# Editing a nanobody against a winged helix-turn-helix protein

The starting design is a 124-residue nanobody (VHH), modelled against a winged helix-turn-helix domain-containing protein from unclassified Candidatus Micrarchaeota. The target sequence may be just one domain of that protein.

Target: MVSIEQYFGECAGVIWRALNGKAPQSLSQLSRSTKLSPARLNAGLGWLAREGKLQVDGDAPLRYRFSLK

Starting nanobody: DVQLVESGGGLVQPGGSLRLSCAYSGSISSFWFIDWYRQAPGKERELVAGIYRLSFEPADSTNYADSVKGRFTISRDSAKNTVYLQMNSLKPEDTAVYYCNANRYYGGEAYDYWGQGTQVTVSS

Here is the predicted structure of the unmutated complex.
Amino acid sequence: MVSIEQYFGECAGVIWRALNGKAPQSLSQLSRSTKLSPARLNAGLGWLAREGKLQVDGDAPLRYRFSLK
Amino acid sequence: DVQLVESGGGLVQPGGSLRLSCAYSGSISSFWFIDWYRQAPGKERELVAGIYRLSFEPADSTNYADSVKGRFTISRDSAKNTVYLQMNSLKPEDTAVYYCNANRYYGGEAYDYWGQGTQVTVSS
């Protein structure tokens, strides 16, 4: 049985790997590179953001590009 | 502690095939990413292929660089703690040192281990 922390933490791990050492990526670019569903992608991004690991560029949510701090 | 050992590199003619192996030890499980990277002289290290399993999914997930899709296949034999990279239709531009990387990000911590590398040379 998978704990809720394990589920979200693993989604975050997939995103971290996709961003590590890479140029900032849009949400659509991350969707393609991670192959995560929208729900899992947003869950993992929220997890990384809460951990203080995300940086965003862009002046509005639809134009955000994500990178690791 | 964690160790990664690559093997299977060598010299091959264009169009040929090689299978690389990455034997891993320690506390590495299927939930870690096992990635193959390569680095040609004077170039940056680049991701070639990766394999991992999410604990809530029944099968391994894989990904490939566009330059190797359809030619390279990554696979895992969990009983032998080994990941393979089957490289078919090799081209001179595939010449590089190939590295196995085991990585995981979980609980705010990043883990990152590298093997020593194995040379692949594609030349007439």

Numbering is sequential along each chain, without an antibody scheme. All structures are computed, and every verdict on binding is a prediction from a modelled interface, not a measurement.

The nanobody sits on a mostly helical surface. In CDR1, F33 rests on target G13, V14 and R17, and D35 forms a salt bridge with that arginine, which framework N63 also hydrogen-bonds. In CDR2, S55 hydrogen-bonds to target E10, F56 lies against target V2, Y7 and R40, and E57 pairs with R40. CDR3 places Y105 among target G13, W16, L48, E51 and K53, with Y106, G108 and A110 making further contacts.

Each candidate is built on, and compared with, the best design so far: the current lead. Edits always name binder residues.

## 1. S55V/Y105W

S55V in CDR2 with Y105W in CDR3 is predicted to be severely damaging. Originally, S55 hydrogen-bonds to target E10 and Y105 to target E51. Both edits remove a hydroxyl, and tryptophan adds bulk at a well-surrounded position. The candidate has no reliable pose, and either edit could be responsible.

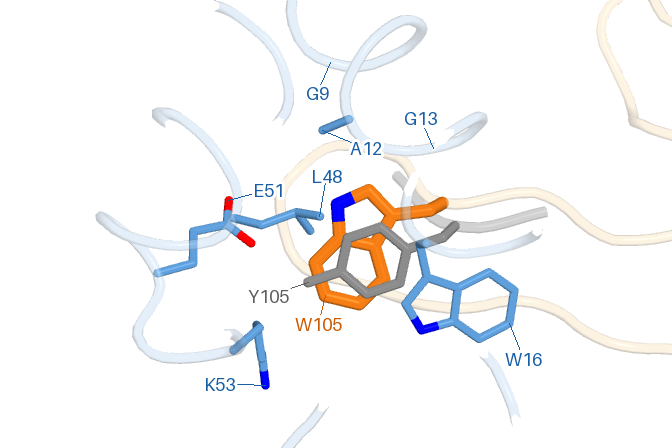
Y105W near target G13, W16, L48, E51 and K53, with the old side chain gray, the new one orange and target residues blue. Only one of the repeated predictions is pictured each time, with dashes for its possible hydrogen bonds; only those that persist from model to model count as bonds in the text.

## 2. Y106R

Y106R, in CDR3, is predicted to be tolerated, scoring level with the current lead. The tyrosine lies against target Q6 and G9, whereas arginine finds no lasting partner despite the acidic residues nearby. The ring's packing therefore seems dispensable. With no gain, the edit is not kept.

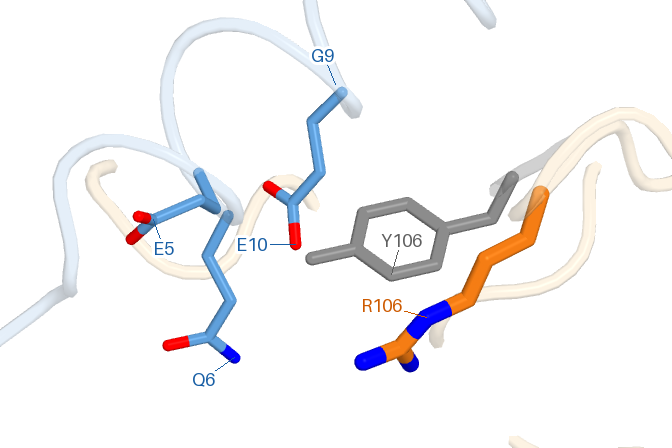
Y106R with target E5, Q6, G9 and E10.

## 3. L54R/R104N

Combining L54R in CDR2 with R104N in CDR3 scores far below the current lead. Binder L54 only grazes target E10 and V14, and R104 only grazes E10, yet the candidate cannot be placed with confidence. Such light contacts do not explain the loss, though moving a positive charge between loops might disturb their shape.

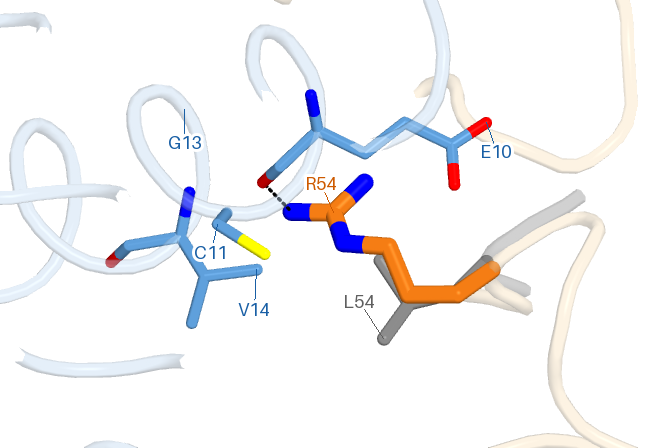
L54R with target E10, C11, G13 and V14.

## 4. S55T/E57D

The CDR2 pair S55T/E57D is predicted to be tolerated, with no real change in score. Threonine keeps serine's side-chain and backbone hydrogen bonds to target E10, adds one to Q6 and touches V2. Aspartate, though shorter than glutamate, still forms the salt bridge with target R40. Preserving the hydroxyl and the charge seems sufficient, but the current lead stays.

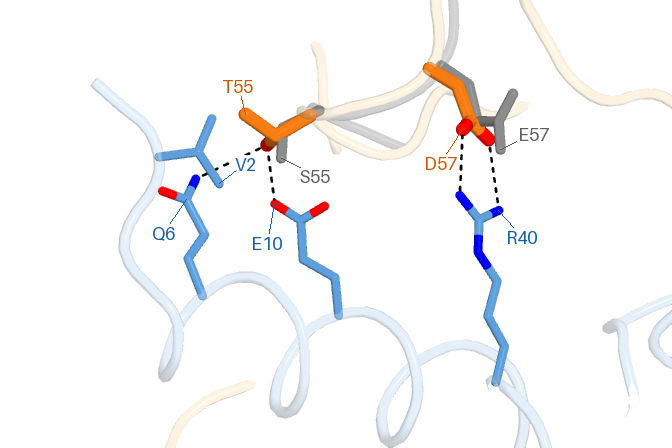
S55T/E57D with target V2, Q6, E10 and R40.

## 5. F31Y/N103Q

F31Y in CDR1 with N103Q in CDR3 is predicted to be advantageous. Where phenylalanine skims target E10, tyrosine settles against it. Asparagine only brushes target R17, while the longer glutamine reaches W16. Binder Y105 loses contact with target K53, but the added packing plausibly outweighs that. Neither edit can claim the gain alone, and both enter the current lead.

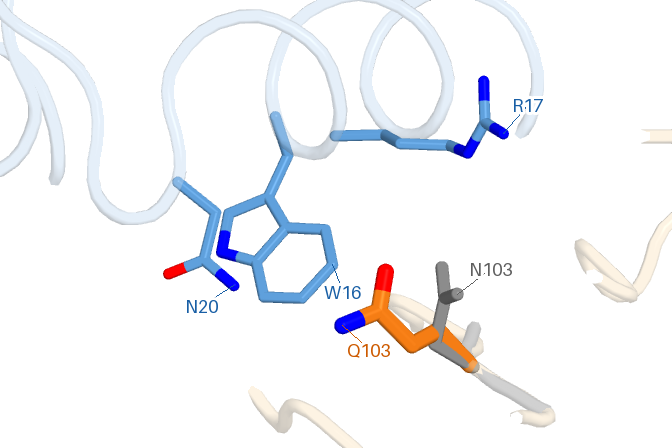
N103Q with target W16, R17 and N20.

## 6. S55I/Y105F

This candidate, with S55I in CDR2 and Y105F in CDR3, scores far below the current lead. In the lead, S55 hydrogen-bonds to target Q6 and E10, and Y105 to E51. Neither replacement has a side chain that can donate a hydrogen bond, and no dependable pose emerges. Stripping hydroxyls from beside two target carboxylates is a likely cause.

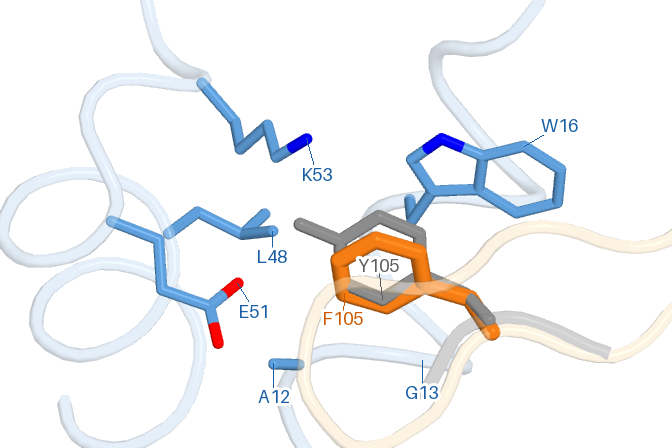
Y105F with target A12, G13, W16, L48, E51 and K53.

## 7. Y105S/G108L

Two CDR3 edits, Y105S/G108L, are predicted to be damaging. Serine is too small to cover target G13, W16 and L48 as tyrosine does. Leucine may constrain the loop where the glycine backbone hydrogen-bonds to target E51. Both explanations are tentative, since the candidate's placement is uncertain.

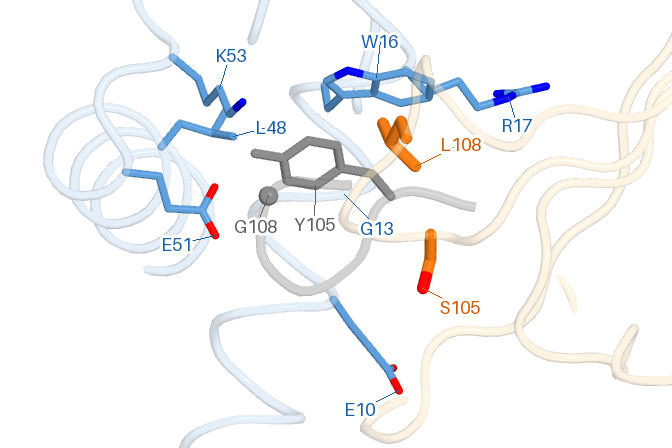
Y105S/G108L laid onto the earlier design's pose, with target G13, W16, L48, E51 and K53.

## 8. F56W/A110W

With F56W in CDR2 and A110W in CDR3, the candidate scores below the current lead. W56 keeps target Y7 and R40 and gains E10 and C11, but gives up V2, which binder S55 now touches. W110 meets only target W16, as alanine does. Binder E57 also loses its salt bridge with R40, so the larger rings may cost a charge pair while offering little in return.

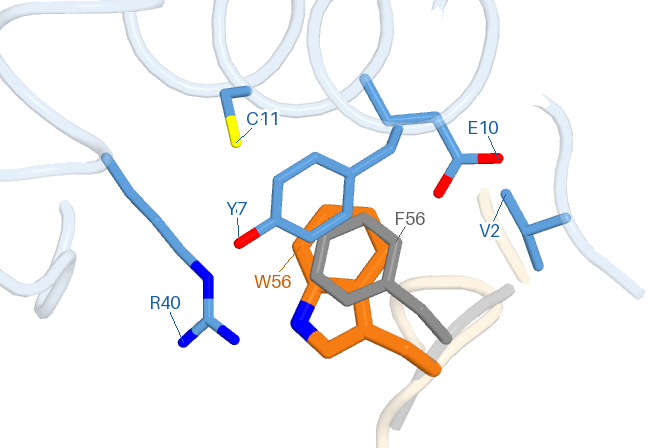
F56W with target V2, Y7, E10, C11 and R40.

## 9. D35S/E57F

D35S in CDR1 together with E57F in CDR2 is predicted to be damaging. The salt bridge to target R17 becomes a serine hydrogen bond, and the one to target R40 becomes phenylalanine packing. Binder F56 gains target C11 and binder Q103 bonds to R17, while binder Y31 slips off target E10. Neutral contacts appear to be poor substitutes for the two charge pairs, whose separate values remain unknown.

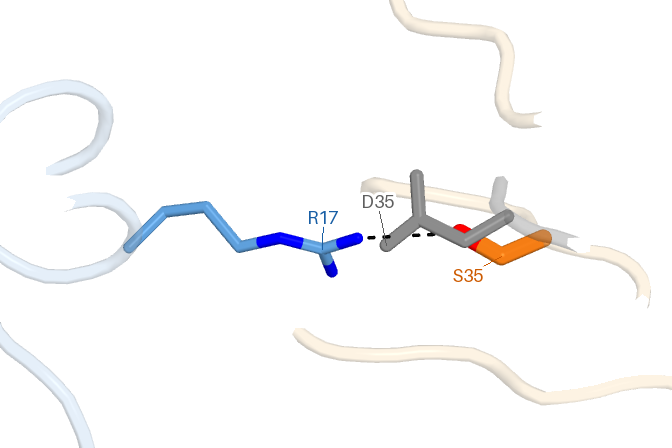
D35S with target R17.

## 10. G50Y

G50Y, in CDR2, scores above the current lead and is carried forward. Like glycine, the tyrosine makes only glancing contact with target R17. The changes lie elsewhere: binder Q103 gains a hydrogen bond to R17, Y105 regains target K53, and F33 loses target G13. The benefit may be indirect, with the ring filling space and steadying its neighbours.

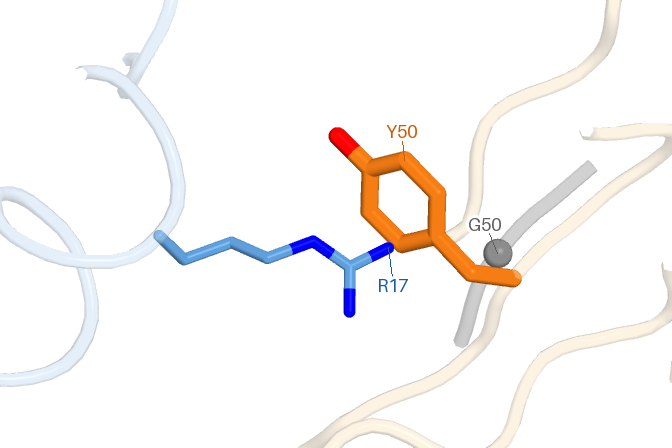
G50Y with target R17.

## 11. Y105S/Y106S

Replacing two CDR3 tyrosines, Y105S/Y106S, is predicted to be severely damaging. Position 105 trades its broad packing and its bond to target E51 for a backbone-to-backbone hydrogen bond with G13. S106 merely skims target G9 and G13, without tyrosine's packing on Q6 and G9. Since arginine is tolerated at 106, the loss at 105 is the likelier cause.

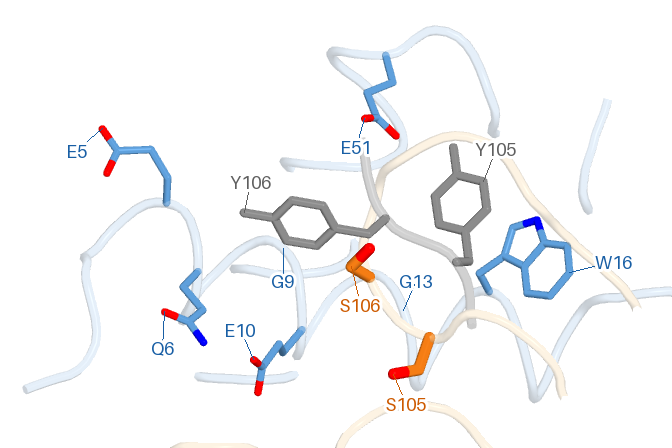
Y105S/Y106S with target Q6, G9, G13, W16 and E51.

## 12. Y105F

On its own, Y105F in CDR3 scores below the current lead. The ring still lies against target W16, L48 and K53, but the hydrogen bond to E51 disappears, along with packing on E51 and G13. Only the hydroxyl has been removed, which suggests that it both bonds to the target and helps seat the ring.

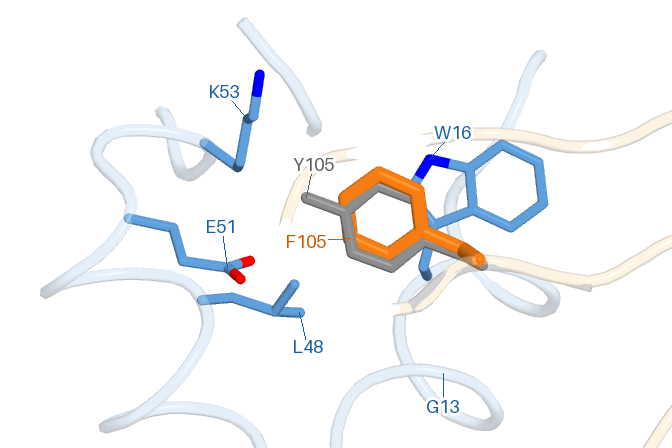
Y105F with target G13, W16, L48, E51 and K53.

## 13. Y105L

Y105L, at the same CDR3 position, is predicted to be severely damaging. Leucine is hydrophobic but has neither a flat ring for the surface around target W16 and L48 nor a hydroxyl for E51, and the model finds no convincing pose. The drop exceeds that for phenylalanine, implying that the aromatic shape matters as well as the hydrogen bond.

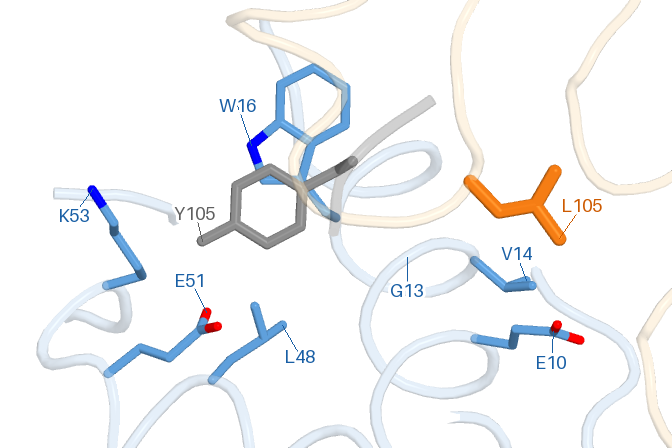
Y105L laid onto the earlier design's pose, with target G13, W16, L48, E51 and K53.

## 14. Y50G/G108S

Y50G in CDR2 plus G108S in CDR3 scores far below the current lead. Position 50 still just grazes target R17, and S108 adds a side-chain hydrogen bond to target E51 beside the backbone one. Binder F33 regains target G13 and N63 bonds to R17, but the Q103 bond to R17 and the Y105 contact with target K53 vanish. Undoing G50Y probably explains part of the drop, and serine may also fit the loop poorly despite its extra bond.

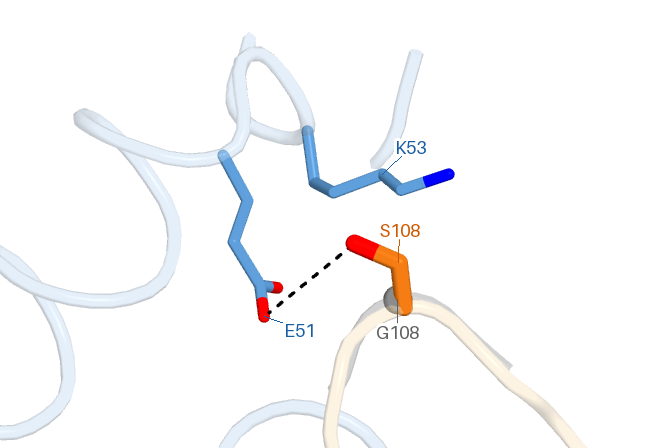
G108S with target E51 and K53.

## 15. F33I/S55D

For F33I in CDR1 with S55D in CDR2, the predicted effect is severely damaging. Isoleucine keeps target R17 but loses V14, which binder Y52 picks up. Aspartate touches target V2 and E10 and retains the backbone bond to E10, but loses serine's side-chain bonds and brings a negative charge close to that glutamate. Binder Q103 also leaves target W16. Repulsion and weaker packing could both contribute.

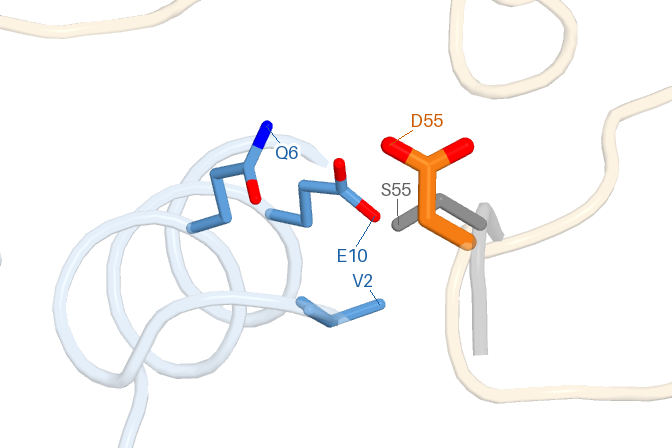
S55D with target V2, Q6 and E10.

## 16. Y31G/Y50G

The pair Y31G in CDR1 and Y50G in CDR2 scores below the current lead. G31 hardly reaches target E10, where tyrosine packs, and G50 has no stable contact. Binder S30 gains hydrogen bonds to target Q6 and E10, and F33 regains G13, but L54 loses E10 and S55 loses Q6. The result fits a contribution from Y50 without isolating it.

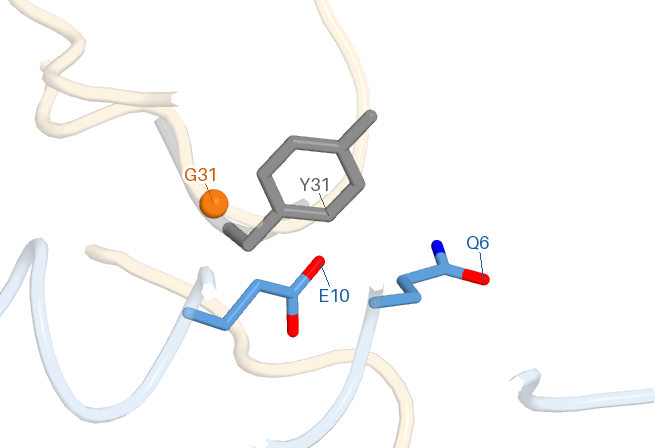
Y31G with target Q6 and E10.

## 17. Y31F/Y106F

Y31F in CDR1 with Y106F in CDR3 is predicted to be tolerated, leaving the score essentially unchanged. F31 still rests on target E10, while F106 keeps Q6 and G9 and adds E10. Neither tyrosine makes a hydrogen bond to the target in the lead, which may be why these hydroxyls are expendable. The current lead is retained.

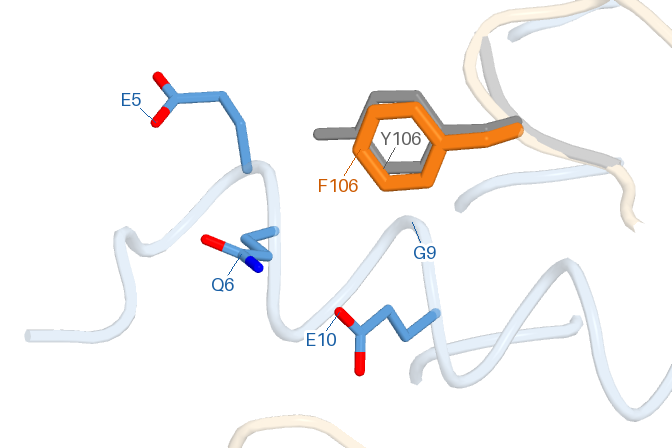
Y106F with target E5, Q6, G9 and E10.

## 18. Y31E/F33N

The CDR1 edits Y31E/F33N score far below the current lead. Glutamate loses the packing on target E10, plausibly through charge repulsion, and asparagine keeps target R17 but loses V14. Binder Y50 and Y52 bond to the backbones of target S33 and T34 respectively, and Y52 touches V14. That apparently cannot compensate, especially as binder L54, S55 and Q103 lose contacts with target V14, Q6 and W16 respectively.

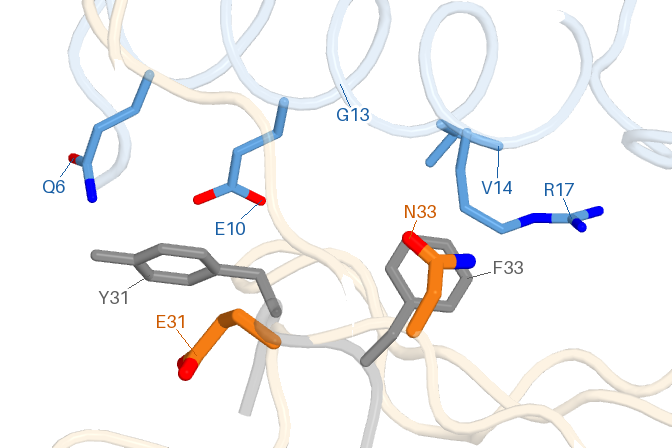
Y31E/F33N with target Q6, E10, G13, V14 and R17.

## 19. Y31S/G107R

Y31S in CDR1 with G107R in CDR3 is predicted to be advantageous and becomes the current lead. Serine keeps contact with target E10 and adds a hydrogen bond to it. Where glycine brushes target E51, arginine brushes E5, W47 and E51 without forming a salt bridge. Binder Y106 gains E10, and S55 loses target Q6. The new bond and a positive charge near acidic residues may both help, but their effects are not separated.

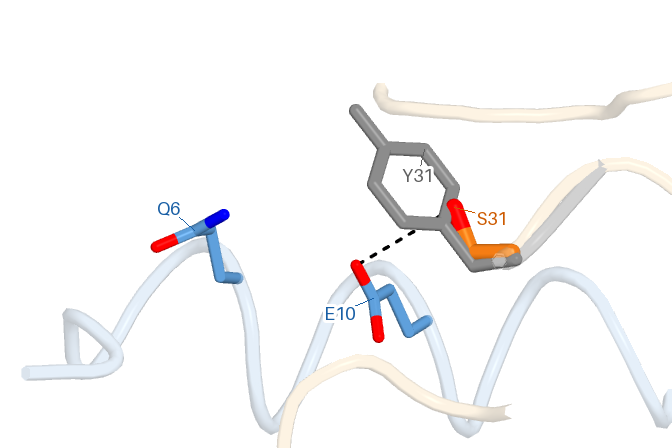
Y31S with target Q6 and E10.

## What this target wants from a binder

The best design is candidate 19, which differs from the start by F31S/G50Y/N103Q/G107R. It scores far above the starting nanobody, and its predicted interface is confident.

Final nanobody: DVQLVESGGGLVQPGGSLRLSCAYSGSISSSWFIDWYRQAPGKERELVAYIYRLSFEPADSTNYADSVKGRFTISRDSAKNTVYLQMNSLKPEDTAVYYCNAQRYYRGEAYDYWGQGTQVTVSS

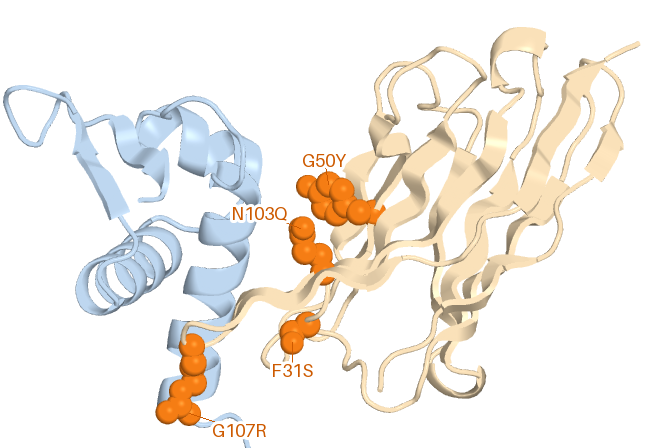
The whole final complex, with the target pale blue, the binder pale orange and the side chains that differ from the start as orange spheres.

The clearest preference in the predictions is for tyrosine at binder position 105, with its ring against target G13, W16, L48 and K53 and its hydroxyl bonded to E51. Every candidate that replaces it scores lower. Neighbouring Y106 is more forgiving, accepting arginine or phenylalanine.

Around target E10, the predictions favor small hydroxyl side chains: serine at binder 31, and serine or threonine at 55. The target's arginines appear to want acidic partners, with binder D35 facing R17 and glutamate or aspartate at 57 facing R40. Tyrosine at binder 50, which packs against R17 in the final model, is the only edit to improve the score by itself. The favored design also has Q103 spanning target W16 and R17, F33 on V14 and R17, F56 on V2, Y7, C11 and R40, and a lightly engaged R107.

The predictions argue against acids beside target E10, aliphatic residues at binder 55, smaller side chains at 33, tryptophans at 56 and 110, and replacing L54, R104 or G108. These warnings all come from paired edits, so they are less certain than the preferences at 105 and 50.